Student: A phenylalanine sits on a helix of the target, ribonuclease VapC from Alphaproteobacteria, just before an arginine and proline loop. An 80-residue helical minibinder lies across it. What happens as we substitute the binder's residues?

The target is: MFSLDATTVVDFLRRPSPELVQRMAAAQRAGDLVICAVVLFELSYGAARKAHPTHLDRLNDFLDGGVTVLELDTADAWAAGQIRAELERNGQGIGPFDTLIAGQAKRRGLTLVTSNIREFARVPGLALEDWRA

The starting binder is: MSYLEVMRELLREYRETGKPFVMQLALAIALQSKEEYRERGERLPEENREVIREIIEEGREDGRLSRGYRELLREVERAG

A model of the two together, with the target as the first chain:
């Protein structure tokens, strides 16, 4: 299963590469596309800021047909808190929303798809891919 | 894979499955194909134009397209 972060979804909605589209098609056929609810928060905020009806429509279409939204549960939150503390002790902290996204992906055994590889690579044992060509 | 190869693959999959998400992907990559050539000041190749026309025709005939997909389809048509 592939968990998409906000950067990957934005890339698709704005300027998708052939690689990104091919990977999305393959993962969707397998029922393997998910996003963390925190990613939904980021996408919703980004679309609302622009106040453009077409942006919200495209986001809603993507959510309705392309992806499953995963709620953040107690175990995800616990895992994210542990990751945040560990990274801070090592001087390698990442953003608090990123720790929630990474915590869910790692705990659930998901591959996180992001263009922010260097940030998320700080999280030990997190499977990462970048679908930009 | 090139834009053309991806568009052809998605159109084939859409014809086989009828999945709206596959049409959304096809429209998204069709728009990007047109924008790339426009930004380079180049004419869109005939093969790309033909497959994009097929994608638009299939999308227009799909009565299940949401308003967002219909706006994207119009954007693909207008892109030069």
């Amino acid at each position: 299963m592939f968990s998409l972060d906000a950067t990957t979804v934005v890339d698709f909605l704005r300027r998708p590469s052939p690689e990104l589209v091919q990977r999305m098609a393959a993962a969707q056929r397998a029922g393997d596309l998910v996003i963390c609810a925190v990613v939904l928060f980021e996408l919703s905020y980004g679309a609302a800021r622009k106040a453009h009806p077409t942006h919200l429509d495209r986001l809603n279409d993507f959510l309705d047909g392309g992806v499953t939204v995963l709620e953040l549960d107690t175990a995800d939150a616990w895992a994210a808190g542990q990751i945040r503390a560990e990274l801070e002790r090592n001087g390698q902290g990442i953003g608090p929303f990123d720790t929630l996204i990474a915590g869910q992906a790692k705990r659930r055994g998901l591959t996180l798809v992001t263009s922010n590889i260097r940030e998320f690579a700080r999280v030990p044992g997190l499977a990462l891919e970048d679908w930009r060509a | 894979m090139s834009y053309l190869e991806v568009m052809r693959e998605l159109l084939r999959e859409y014809r086989e499955t009828g999945k709206p998400f596959v049409m959304q992907l096809a429209l998204a990559i069709a728009l990007q194909s047109k924008e790339e050539y426009r930004e380079r000041g180049e004419r869109l190749p005939e093969e790309n134009r033909e497959v994009i026309r097929e994608i638009i025709e299939e999308g227009r005939e799909d009565g299940r397209l949401s308003r967002g997909y219909r706006e994207l389809l119009r954007e693909v048509e207008r892109a030069g």

Tutor: We can compare each design with the best so far, which we call the reference. All structures and binding outcomes here are a model's predictions, and none is an assay measurement.

Student: The first design has proline in place of Ser2, valine in place of Glu9 and proline in place of Glu13. Ser2 and Glu9 only graze the target's Pro18 and Gln22, while Glu13 forms a salt bridge with its Arg29.

Tutor: Predicted binding is much weaker, with no reliable placement on the target. Proline may disrupt the binder's first helix, but the three substitutions cannot be judged separately.

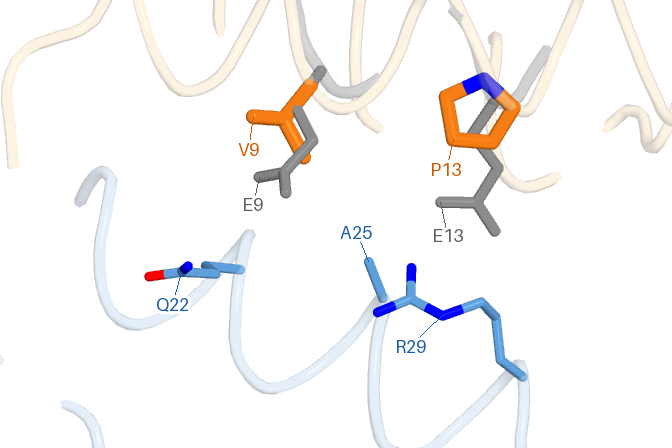
Proline for Glu13 and valine for Glu9, overlaid on the reference pose near Gln22, Ala25 and Arg29, with old side chains gray, new ones orange and target residues blue. Only one of the repeated predictions is pictured each time, with dashes for its possible hydrogen bonds; the discussion ignores those that don't recur across predictions.

Student: What about aspartate in place of Gln32, which rests against the target's Arg15 and Pro16?

Tutor: That is a far poorer predicted binder, and its position is uncertain. An acid seems a natural partner for arginine, but this short side chain may put its charge too near the loop's backbone carbonyls.

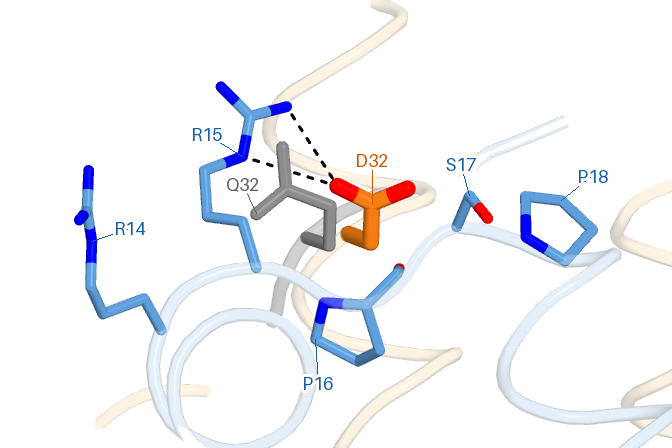
Aspartate for Gln32 beside the target's Arg14 to Pro18.

Student: Val6 touches the target's Pro18 and Val21. Suppose we put lysine in its place.

Tutor: The substitution is predicted to be very damaging, and no dependable complex emerges. Those partners are nonpolar, so a charge probably fits badly against them.

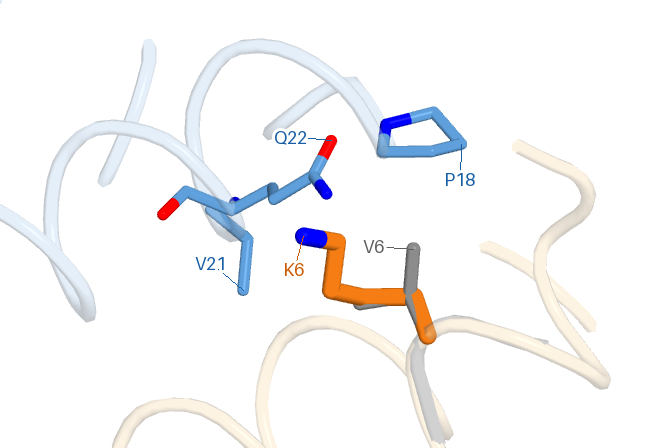
Lysine for Val6, overlaid on the reference pose near the target's Pro18, Val21 and Gln22.

Student: And methionine in place of Gln24, which lies against that phenylalanine, the target's Phe12?

Tutor: Predicted binding is stronger, and this becomes the reference. Methionine keeps the Phe12 contact and also reaches the target's Asp61 and Phe62. A flexible, nonpolar side chain likely suits these aromatic rings better than an amide does.

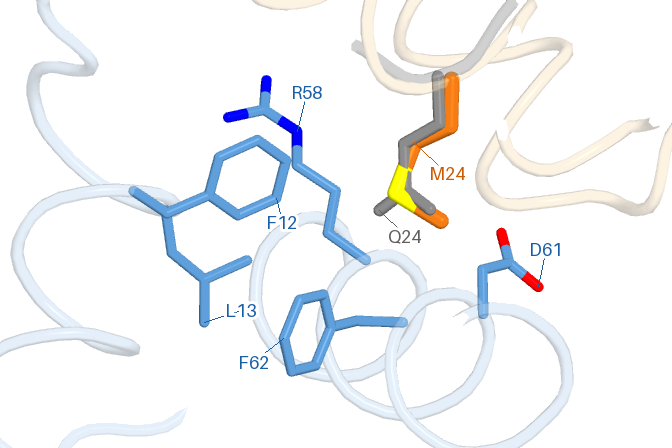
Methionine for Gln24 among the target's Phe12, Leu13, Arg58, Asp61 and Phe62.

Student: Back at the target's Arg15 and Pro16, how does phenylalanine fare in place of Gln32?

Tutor: It gives a much poorer predicted binder, without a trustworthy pose. The ring may be too bulky and rigid to lie along this loop.

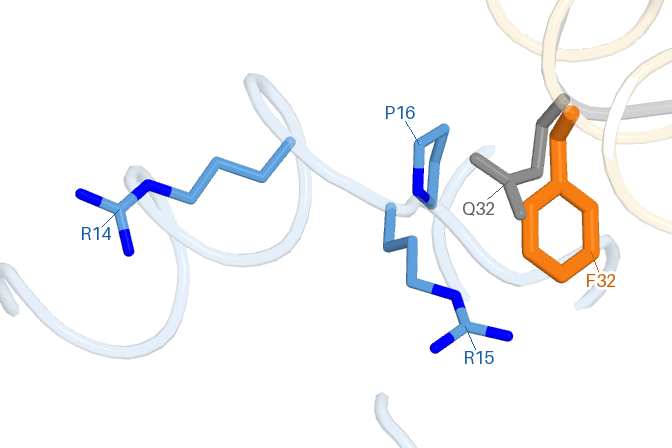
Phenylalanine for Gln32 near the target's Arg14, Arg15 and Pro16.

Student: Then asparagine in place of Gln32, at the same loop?

Tutor: Predicted binding is weaker, though the loss is smaller than with aspartate or phenylalanine. Asparagine touches the target's Arg15 and hydrogen bonds to it and to the backbone of Pro16, but no longer packs against that proline. All three results suggest that glutamine's combination of length, slimness and neutrality fits here. Extra hydrogen bonds do not guarantee a gain.

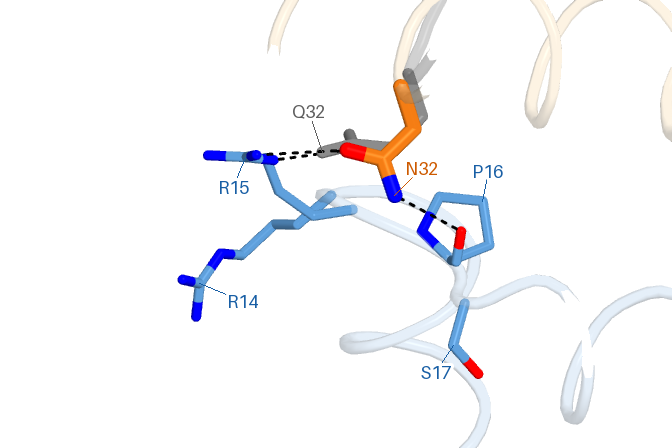
Asparagine for Gln32 alongside the target's Arg14 to Ser17.

Student: Ile29 shares the target's Pro18 and Val21 with the binder's Val6. What does phenylalanine in its place do?

Tutor: It is predicted to be severely damaging, leaving the binder with no clear placement. Both side chains are hydrophobic, so the likely problem is shape, with a large ring crowding the space isoleucine fills.

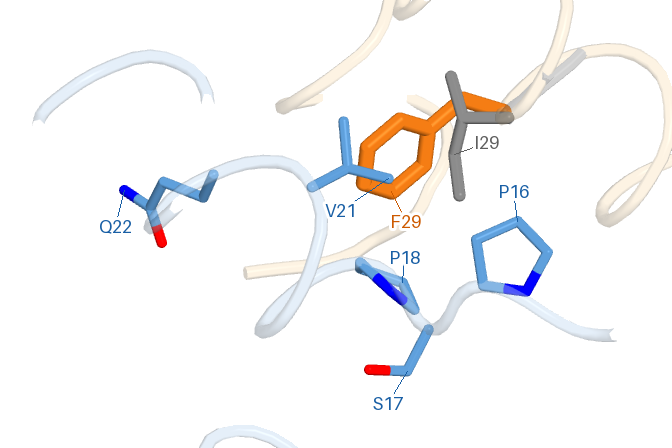
Phenylalanine for Ile29, overlaid on the reference pose near the target's Pro16, Pro18, Val21 and Gln22.

Student: How about alanine in place of Glu71, which touches the target's Thr54?

Tutor: That is predicted to be tolerated, with little change, so the reference stays. Alanine makes no lasting target contact, and the salt bridge between the binder's Glu75 and the target's Arg58 also disappears. Those contacts probably contribute little.

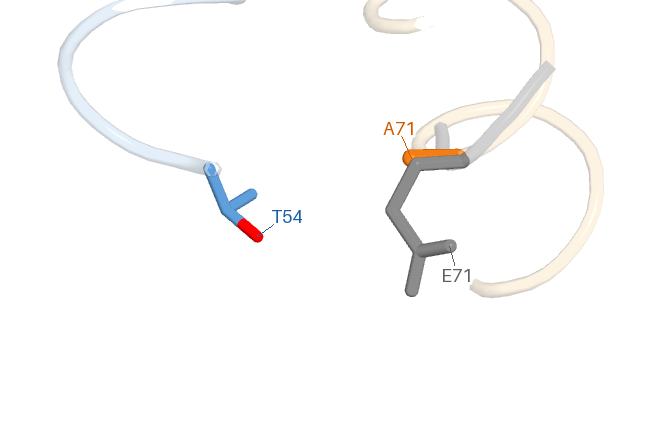
Alanine for Glu71 opposite the target's Thr54.

Student: Tyr3 leans on the target's Pro18. What if methionine takes its place?

Tutor: Predicted binding is far weaker. Methionine still touches Pro18, so the contacts alone do not explain it. Aromatic rings often stack well on proline, and a flexible chain may be a poor replacement.

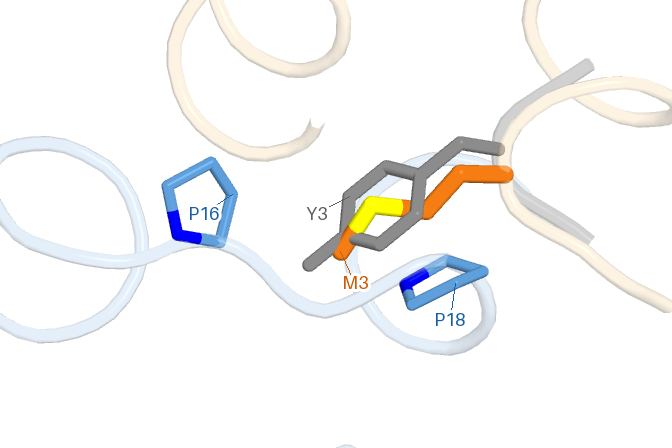
Methionine for Tyr3 near the target's Pro16 and Pro18.

Student: Consider glutamine in place of Glu36, which forms a salt bridge with the target's Arg15.

Tutor: This design is a poorer predicted binder. Glutamine only brushes Arg15. Since its size is nearly the same, the missing negative charge is the likely cause.

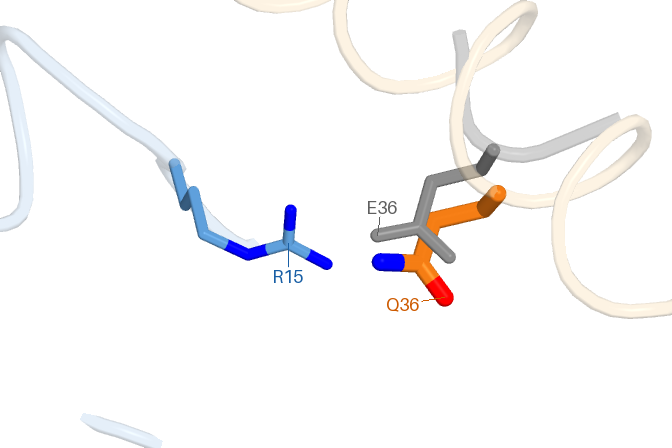
Glutamine for Glu36 facing the target's Arg15.

Student: At the start of the chain, Met1 touches the target's Gln22. What about proline in its place?

Tutor: Proline is predicted to be advantageous, and we carry it forward. It contacts the target's Pro18 and Glu19 as well as Gln22, and the binder's Glu9 gains a hydrogen bond to Gln22. The compact ring may settle the chain's end against the target helix.

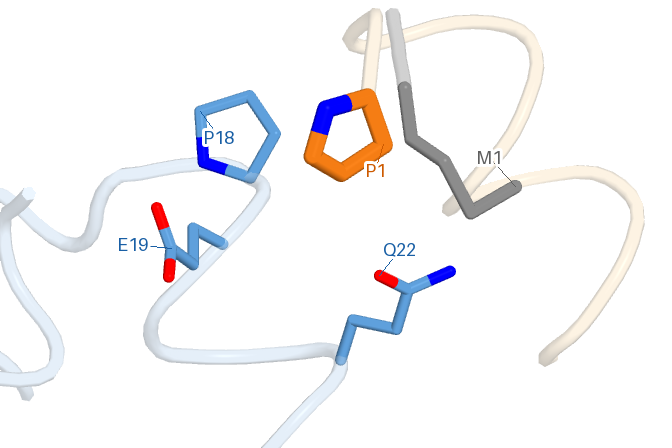
Proline for Met1 beside the target's Pro18, Glu19 and Gln22.

Student: Now take tyrosine in place of Lys19, asparagine in place of Phe21 and glutamine in place of Glu36 together. Lys19 skims the target's Gln28, Phe21 lies against its Gln28, Phe62, Gly65 and Gly66, and Glu36 pairs with its Arg15.

Tutor: Predicted binding is weaker. Tyrosine finds no steady partner, and glutamine again hardly reaches Arg15. Asparagine retains Gln28 and Gly65 and hydrogen bonds to the Gly65 backbone, but loses Phe62 and Gly66. The binder's Glu13 gains packing against the target's Arg29. The Glu36 substitution is already unfavorable alone, so we cannot tell what the other two contribute.

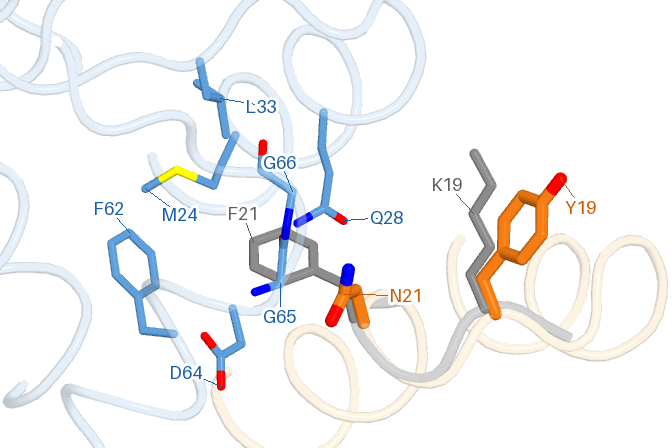
Asparagine for Phe21 and tyrosine for Lys19 near the target's Gln28, Phe62, Gly65 and Gly66.

Student: What about just leucine in place of Phe21, on that same patch?

Tutor: The result is a far poorer predicted binder. Leucine keeps the target's Gln28, Phe62 and Gly65 but misses Gly66. Elsewhere, the binder's Pro1 loses the target's Pro18 and Glu19, and its Ala28 loses Phe12, hinting that the binder shifts. A flat ring may cover these glycines best. Size cannot be the whole explanation, though, because the design with the smaller asparagine loses less.

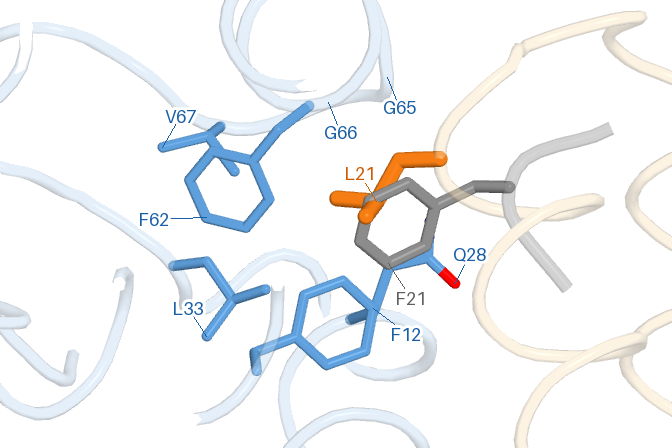
Leucine for Phe21 near the target's Phe12, Gln28, Phe62, Gly65 and Gly66.

Student: In the reference, Leu25 contacts the target's Phe12 and Ala25. How does methionine do in its place?

Tutor: It makes a better predicted binder and becomes the reference. Methionine keeps both partners and adds the target's Met24, perhaps because an unbranched chain reaches farther into this hydrophobic patch. The gain comes even though the binder's Met24 and Ala28 lose contact with Phe12, and its Phe21 with Gly66.

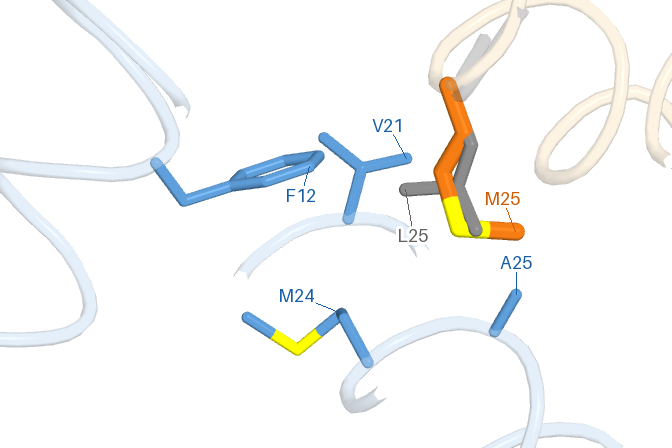
Methionine for Leu25 among the target's Phe12, Val21, Met24 and Ala25.

Student: Ala28 now only grazes the target's Pro16. What happens with serine in its place?

Tutor: Predicted binding is essentially unchanged, so we keep alanine. Serine touches the target's Phe12, and the binder's Phe21 regains Gly66, but a small polar group probably gains little against an aromatic ring.

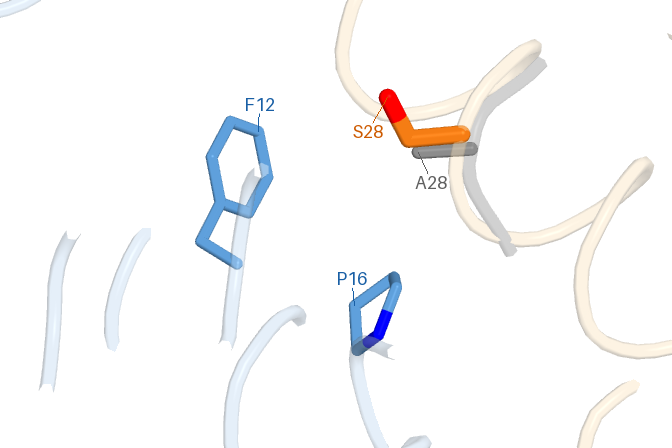
Serine for Ala28 near the target's Phe12 and Pro16.

Student: Suppose we combine glutamine in place of Glu13, leucine in place of Ala28 and arginine in place of Glu35. Glu13 has its salt bridge with the target's Arg29, while Ala28 and Glu35 scarcely meet its Pro16 and Arg15.

Tutor: The combination is predicted to be advantageous, and all three are kept. Leucine packs against the target's Phe12 and Leu13, arginine hydrogen bonds to the backbone of its Arg14, and glutamine retains only a faint contact with Arg29. The binder's Phe21 now reaches Phe12 and its Met24 reaches Arg58, while its Glu9 loses the hydrogen bond to Gln22. Fuller hydrophobic packing and the backbone bond are plausible reasons, but no single substitution can take the credit.

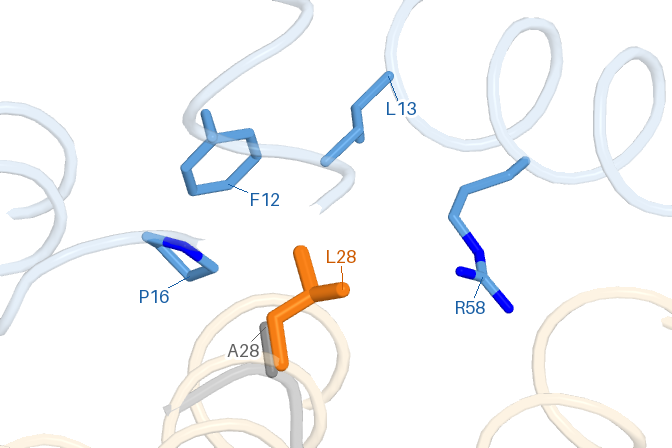
Leucine for Ala28 near the target's Phe12, Leu13, Pro16 and Arg58.

Student: Which design is best overall?

Tutor: That last one, carrying Pro1, Gln13, Met24, Met25, Leu28 and Arg35. Its predicted binding is far stronger than that of the starting binder, and its interface is modelled with confidence.

Its sequence is: PSYLEVMRELLRQYRETGKPFVMMMALLIALQSKREYRERGERLPEENREVIREIIEEGREDGRLSRGYRELLREVERAG

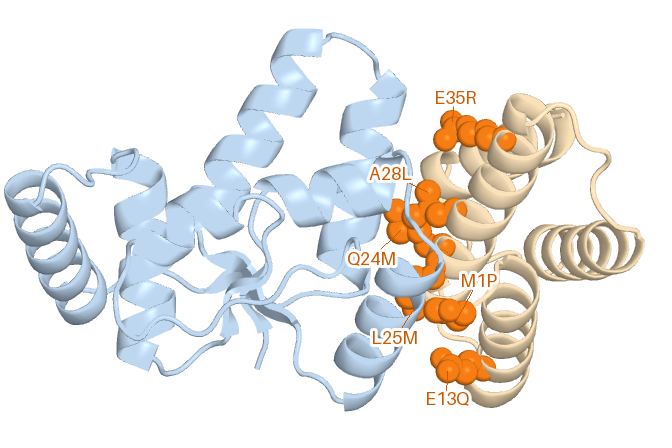
The final complex, with the target pale blue, the binder pale orange and side chains that differ from the start as orange spheres.

Student: So what does this target want from a binder?

Tutor: The predictions favor a nonpolar cluster around the target's Phe12 and Phe62, with an aromatic ring at binder position 21, flexible methionines at 24 and 25, and possibly leucine at 28. Around the target's Pro18 and Val21, they favor the binder's branched Val6 and Ile29, its aromatic Tyr3 and a compact Pro1. Along the target's Arg14 to Pro16, they favor glutamine at binder position 32, an acid at 36 and perhaps arginine at 35. The binder's salt bridges to Arg29 and Arg58 look dispensable.

The changes they disfavor are a positive charge at binder position 6, a bulky ring at 29, shorter or aromatic replacements at 32, removal of the charge at 36, and loss of the aromatic rings at 3 and 21.